The target was a bacterial KTSC domain-containing protein: MRRKPVNSASVRSIGWQDGTLEVEFVSGDVYQYFEVSEFTYAALVRSDSIGRFINTRIKPHHDFKEV

The starting binder was an antibody Fv, heavy chain then light: VH: QVQLVQSGAEVKKPGSSVKVSCKASGGSIRIYSLSWVRQAPGQGLEWMGWIDIGIGETNYAQKFQGRVIITADESSNTAYMELNSLKSEDTAVYYCAKIRFGFDDDTDYVGVSGLDIWGQGTMVTVSS VL: DIVLTQTPLSLPVSLGDQASISCRSSQSLLDSNGYTLLHWYLQKPGQSPKLLIYKVSNRFSGVPDRFSGSGSGTDFTLKISRVEAEDLGVYFCSQSDDSFRFTFGAGTKLELK

Predicted starting complex, target first:
């Protein structure tokens, strides 16, 4: 999946395709979060804190896997 | 590619309600925001409201506030628009359509960039 | 509320003509981020509207390059360089905002003379 770099203490890059949010953390770990709406991705991209948004709005509400 | 297929034409009496369905195929409705737009015979397009199914958020045009209810059923991959207290001026074709979120390149969100996928429309006729 | 005024309401043409359709907004559509969310749709007879142009001048996927959009602020134009039979129908301009609301112009019917 194509990802864009972001300015975050914990997240290196993010991408979205067909409801799958892919997140590369600064650790090098890559996670996919499923059934993320395009609305939610738009909100993530424009949020004040990418890392906080993922931790509070994505992780608790979406199934995921490490890739 | 997602496709939107709507329920069939309906004939209603004034004062009744109608519930139009919009079934998605080729993708989960949970990841989309859908808008409802109507068109009276020989007239232009009128926005009614929208829903994002994944977060459960809805918004209605002021003209329809209190009469329109937009919902979704994820198990059937179907969105619904219910219009209550029907009047003859509610005679129209009702469309569901997918909101297109615009991204400059693949990095910056630039705002809603139109309605890119439309259902075939549902004719609702309100007559006494 | 934003009002979009299209002119003309009816545009008779011959095949091969250039066509020009105007859309005027009651207020500037330039948003605080520098974007202008003005779009164009074509509704062919008996069909649903189809997205044609988004953000003033960007052709949607599959739209021929004979279609072009231009304008800024309050004044916008859709041009068709050489009208083909498949281009006949009603053209709507539309705007969207930060609350995902839409408004539409009344439409311009492109029809044969």

The site centred on a target helix bearing Glu38, Phe39, Tyr41, Ala42 and Arg46, with Glu35, Ser37, Arg2 and Lys4 in nearby loops. The heavy chain supplied most of the contacts, joined by light Phe100. Numbering runs sequentially along each chain rather than following an antibody scheme. All structures and binding outcomes here were computed, and none was measured.

## Round 1

With phenylalanine in place of heavy Tyr109, the variant was predicted to bind more tightly than the starting design. Tyrosine had rested against target Ala42 and Arg46. Phenylalanine also reached Val45 and formed a backbone hydrogen bond to Arg46. Removing the hydroxyl probably suited this largely nonpolar patch, and the mutation was kept.

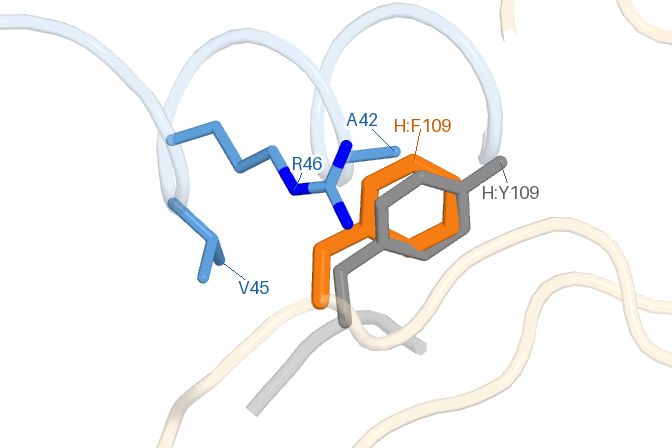
Phenylalanine (new, orange) in place of heavy Tyr109 (old, gray), beside target Ala42, Val45 and Arg46 (blue). Dashes in these pictures mark polar contacts in a single prediction; the text follows the consensus of the predictions, so the two can differ.

## Round 2

The variant had threonine in place of heavy Ser33 and phenylalanine in place of heavy Ile55; predicted affinity matched the best design so far. Position 33 only grazed target Phe39 either way. Phe55 extended isoleucine's contact with Phe39 to target Thr40, Ala43, Phe53 and Arg57. However, heavy Ile31 lost packing and its backbone bond to target Glu38, perhaps offsetting that gain. The pair was set aside.

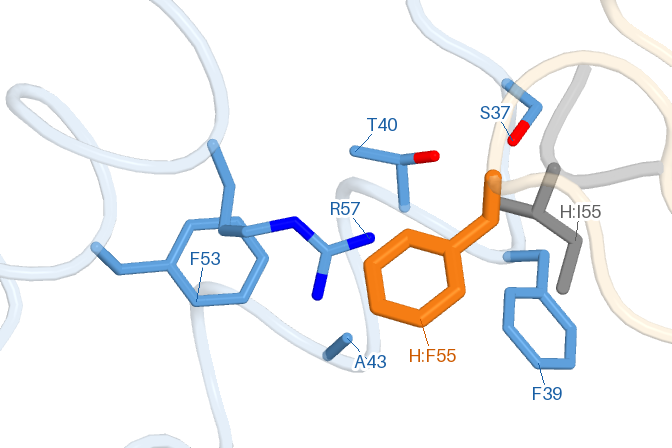
Phenylalanine in place of heavy Ile55, with target Phe39, Thr40, Ala43, Phe53 and Arg57.

## Round 3

Modelling suggested that, with isoleucine in place of heavy Thr107 and tyrosine in place of heavy Phe109, the binder lost affinity. Ile107 kept threonine's contact with target Lys4 and added Ile14, but Tyr109 lacked the backbone bond to target Arg46. Undoing round 1 plausibly contributed, though isoleucine's share was unknown.

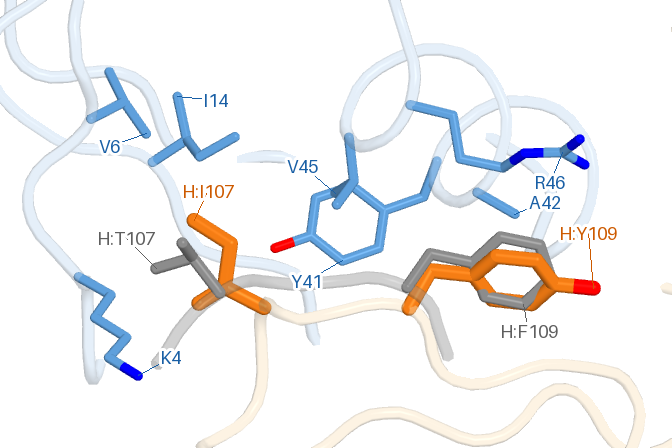
Isoleucine in place of heavy Thr107 and tyrosine in place of heavy Phe109, with target Lys4, Ile14, Ala42, Val45 and Arg46.

## Round 4

With asparagine in place of heavy Asp108, the variant was expected to bind as well as the best design so far. Aspartate had only brushed target Val45 in that model, and asparagine made no lasting contact. The charge seemed dispensable here, but the mutation was not adopted.

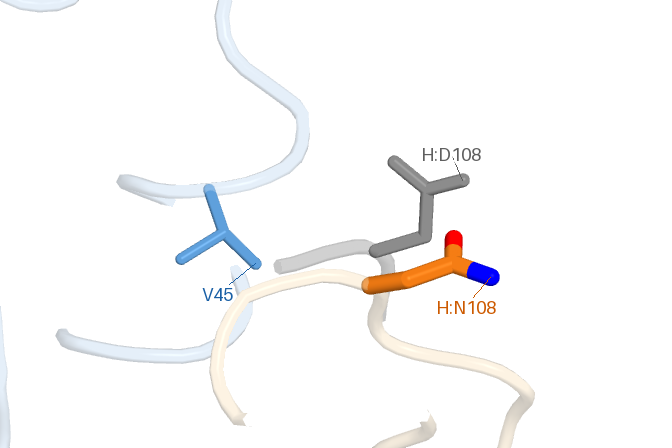
Asparagine in place of heavy Asp108, near target Val45.

## Round 5

The mutations were aspartate in place of heavy Ser33 and proline in place of heavy Thr107; predicted affinity fell sharply. No reliable complex emerged. Aspartate may have put an unpaired charge near target Phe39, while proline, which restricts the backbone and lacks an amide hydrogen, may have distorted the loop at target Lys4.

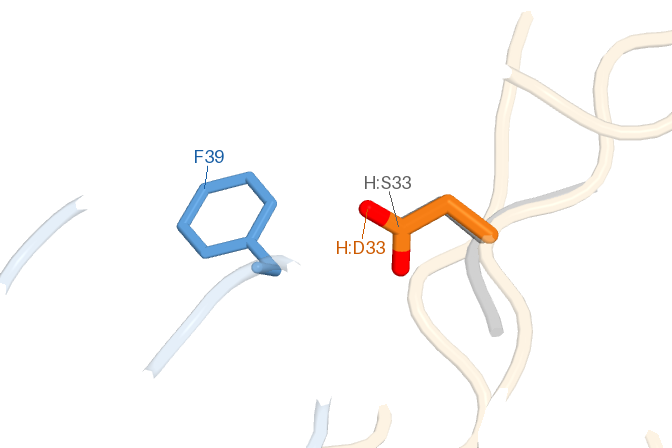
Aspartate in place of heavy Ser33, laid onto the earlier design's pose near target Phe39.

## Round 6

With tyrosine in place of heavy Ile31 and valine in place of heavy Phe109, modelling suggested a large loss of affinity. The binder could not be placed with confidence. Ile31 had nestled among target Trp16, Asp18, Gly19 and Glu35, where tyrosine may have been too bulky. Valine may have been too short to replace the ring against target Ala42, Val45 and Arg46.

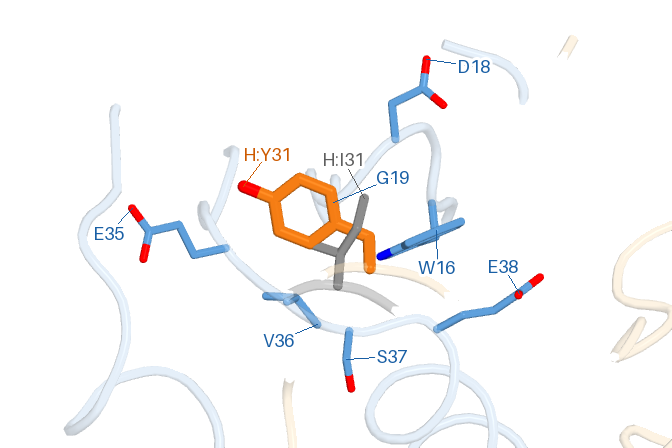
Tyrosine in place of heavy Ile31, with target Trp16, Asp18, Gly19, Glu35 and Glu38.

## Round 7

With threonine in place of heavy Ser33 and glutamate in place of light Asp98, the variant was predicted to bind more tightly than the best design so far. The contacts did not explain this. Heavy position 33 still only skimmed target Phe39, and neither light-chain residue engaged the target steadily. Both mutations were carried forward.

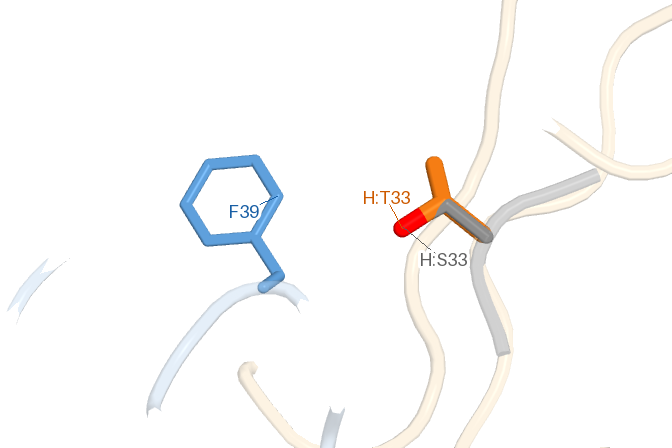
Threonine in place of heavy Ser33, near target Phe39.

## Round 8

The variant carried asparagine in place of heavy Asp52 and tyrosine in place of heavy Phe101; computed affinity dropped steeply. Its binding pose was uncertain. Asp52 had hydrogen-bonded to target Ser37, and Phe101 had lain against target Glu38, Phe39 and Ala42. Neutralizing the aspartate could have weakened its bond, or the new hydroxyl could have been buried without a partner.

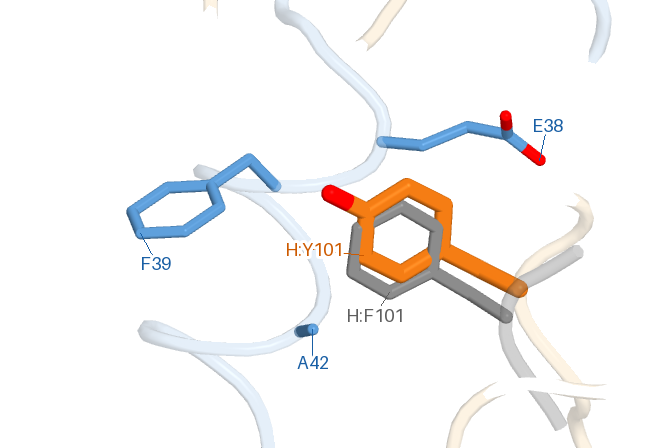
Tyrosine in place of heavy Phe101, with target Glu38, Phe39 and Ala42.

## Round 9

Modelling suggested that, with phenylalanine in place of heavy Ile55 and tryptophan in place of heavy Phe103, the binder gained affinity. Phe55 again spread from target Phe39 to Thr40, Ala43, Phe53 and Arg57, now with a backbone bond to Arg57. Trp103 preserved the packing on target Tyr41 and Ala42 and added a hydrogen bond to Glu38, which an indole can donate and a phenyl ring cannot. Both were kept, though neither could be credited alone, since Phe55 had brought no net gain in round 2.

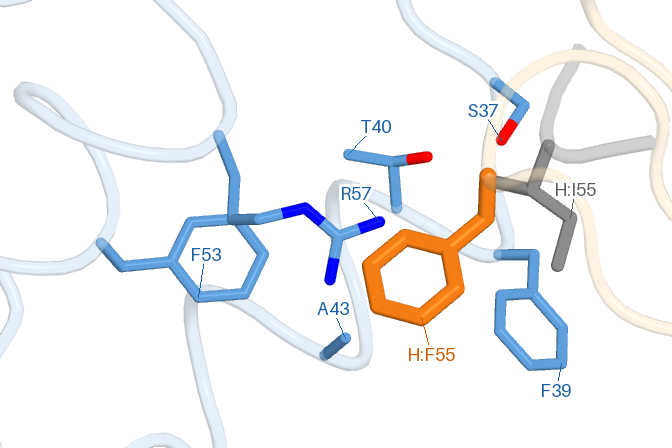
Phenylalanine in place of heavy Ile55, with target Phe39, Thr40, Ala43, Phe53 and Arg57.

## Round 10

With lysine in place of heavy Arg30 and proline in place of heavy Trp103, the variant was expected to bind far less tightly than the best design so far. Lysine held the salt bridge to target Glu35 but lost arginine's bond to the His61 backbone. Proline gave up tryptophan's contacts with target Glu38, Tyr41 and Ala42. Neighbouring contacts shifted too, suggesting a reshaped CDR-H3.

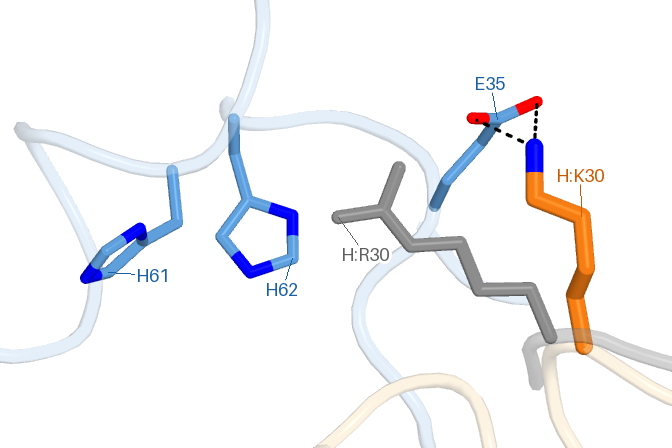
Lysine in place of heavy Arg30, with target Glu35, His61 and His62.

## Round 11

The mutations were methionine in place of heavy Phe55 and tryptophan in place of heavy Phe101; predicted affinity was about unchanged. Methionine covered much of the same target surface, though without Phe53 or the backbone bond to Arg57. Trp101 retained target Glu38 and Phe39 but lost Ala42. These large hydrophobic substitutes seemed tolerable together, but were not adopted.

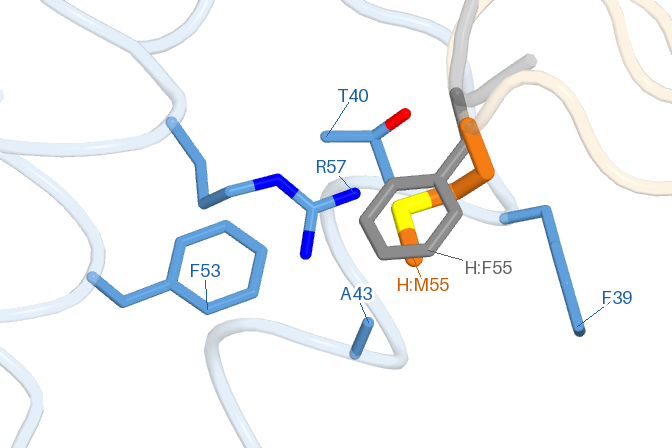
Methionine in place of heavy Phe55, with target Phe39, Thr40, Ala43, Phe53 and Arg57.

## Round 12

With glutamine in place of heavy Gly54 and methionine in place of heavy Phe101, modelling suggested that the binder lost much affinity. Glycine had hardly met the target, whereas glutamine hydrogen-bonded to Glu35, Ser37 and Thr40. Met101 lost target Ala42, but so had tryptophan in round 11, so the contacts explained little. Replacing glycine may have strained the loop, or position 101 may have needed a ring.

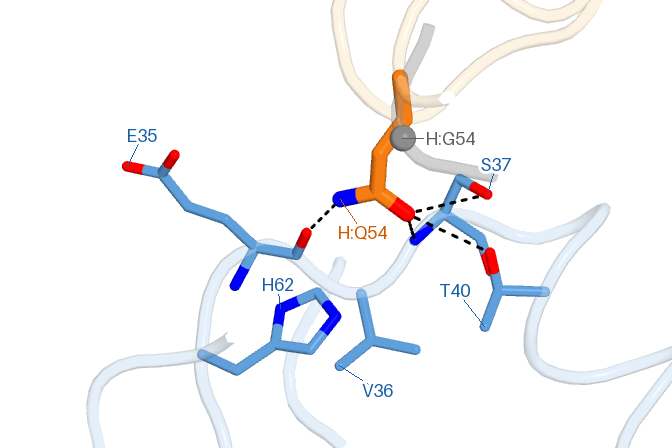
Glutamine in place of heavy Gly54, with target Glu35, Ser37 and Thr40.

## Round 13

With tyrosine in place of heavy Asp106 and asparagine in place of heavy Phe109, the variant was predicted to bind much more weakly than the best design so far. Tyrosine forfeited the salt bridge to target Arg2. Asparagine only brushed target Val45 and Arg46, where the ring had pressed against Ala42 and Arg46. Neighbouring residues also released target Lys4, so the loop's grip probably loosened broadly.

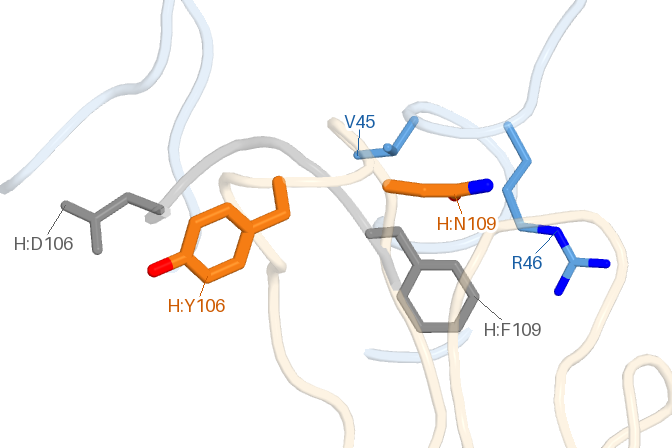
Asparagine in place of heavy Phe109 and tyrosine in place of heavy Asp106, near target Val45 and Arg46, with the old binder laid onto the new pose.

## Round 14

The variant had threonine in place of heavy Ser28 and serine in place of heavy Phe109; computed affinity decreased. Position 28 gave up only a glancing contact with target Glu35. Ser109 scarcely reached target Val45 and Arg46, and heavy Trp103 lost its bond to target Glu38. The missing ring seemed the likelier cause.

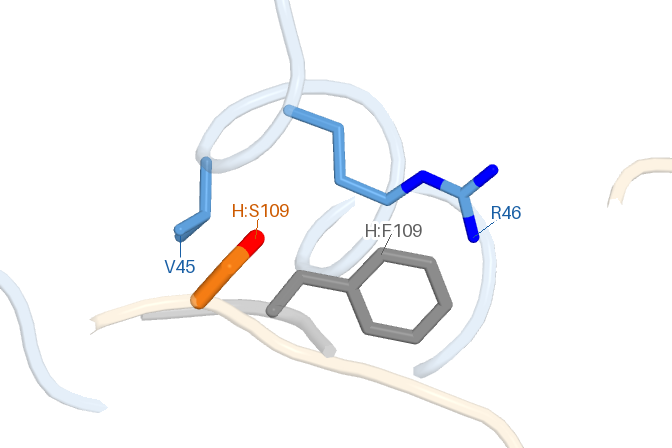
Serine in place of heavy Phe109, near target Val45 and Arg46, with the old binder laid onto the new pose.

## Round 15

Modelling suggested that, with serine in place of heavy Asp105 and tryptophan in place of heavy Phe109, the binder lost affinity. Serine dropped a marginal contact with target Arg2, and heavy Asp106 lost its salt bridge there. Tryptophan made no stable target contact, leaving Ala42 and Arg46 to heavy Val110. The larger ring may not have fitted.

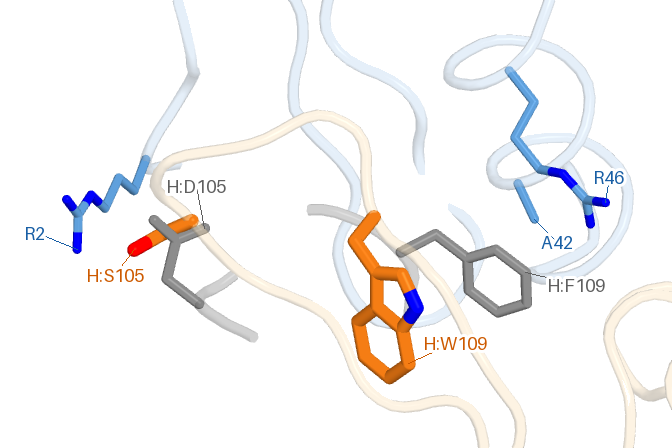
Tryptophan in place of heavy Phe109 and serine in place of heavy Asp105, with target Arg2, Ala42 and Arg46.

## The overall best design

The round 9 design, carrying heavy Thr33, Phe55, Trp103 and Phe109 with light Glu98, was predicted to bind far better than the start: VH: QVQLVQSGAEVKKPGSSVKVSCKASGGSIRIYTLSWVRQAPGQGLEWMGWIDIGFGETNYAQKFQGRVIITADESSNTAYMELNSLKSEDTAVYYCAKIRFGWDDDTDFVGVSGLDIWGQGTMVTVSS VL: DIVLTQTPLSLPVSLGDQASISCRSSQSLLDSNGYTLLHWYLQKPGQSPKLLIYKVSNRFSGVPDRFSGSGSGTDFTLKISRVEAEDLGVYFCSQSDESFRFTFGAGTKLELK

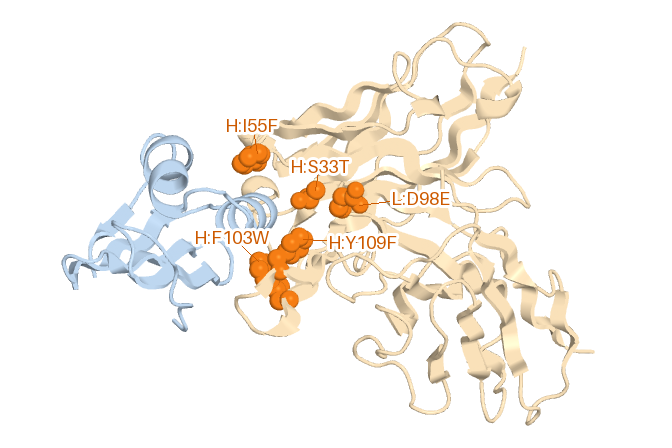
The final complex, with the target pale blue, the binder pale orange and side chains that differ from the start as orange spheres.

The predictions favored covering the target helix with large hydrophobic side chains. Heavy Trp50, Phe55 and Phe101 and light Phe100 surrounded target Phe39, while heavy Trp103 combined packing with a hydrogen bond to target Glu38. Heavy position 109, against target Ala42 and Arg46, did best as phenylalanine; smaller, more polar and bulkier residues all fared worse, though mostly alongside another mutation.

Around that core, the favored design paired heavy Arg30 with target Glu35, heavy Asp52 with target Ser37, and heavy Asp106 with target Arg2. On the evidence of paired mutations, the predictions argued for keeping heavy Ile31 and Gly54, and for avoiding proline at heavy 103 or 107, a charge at heavy 33, and tyrosine or methionine at heavy 101.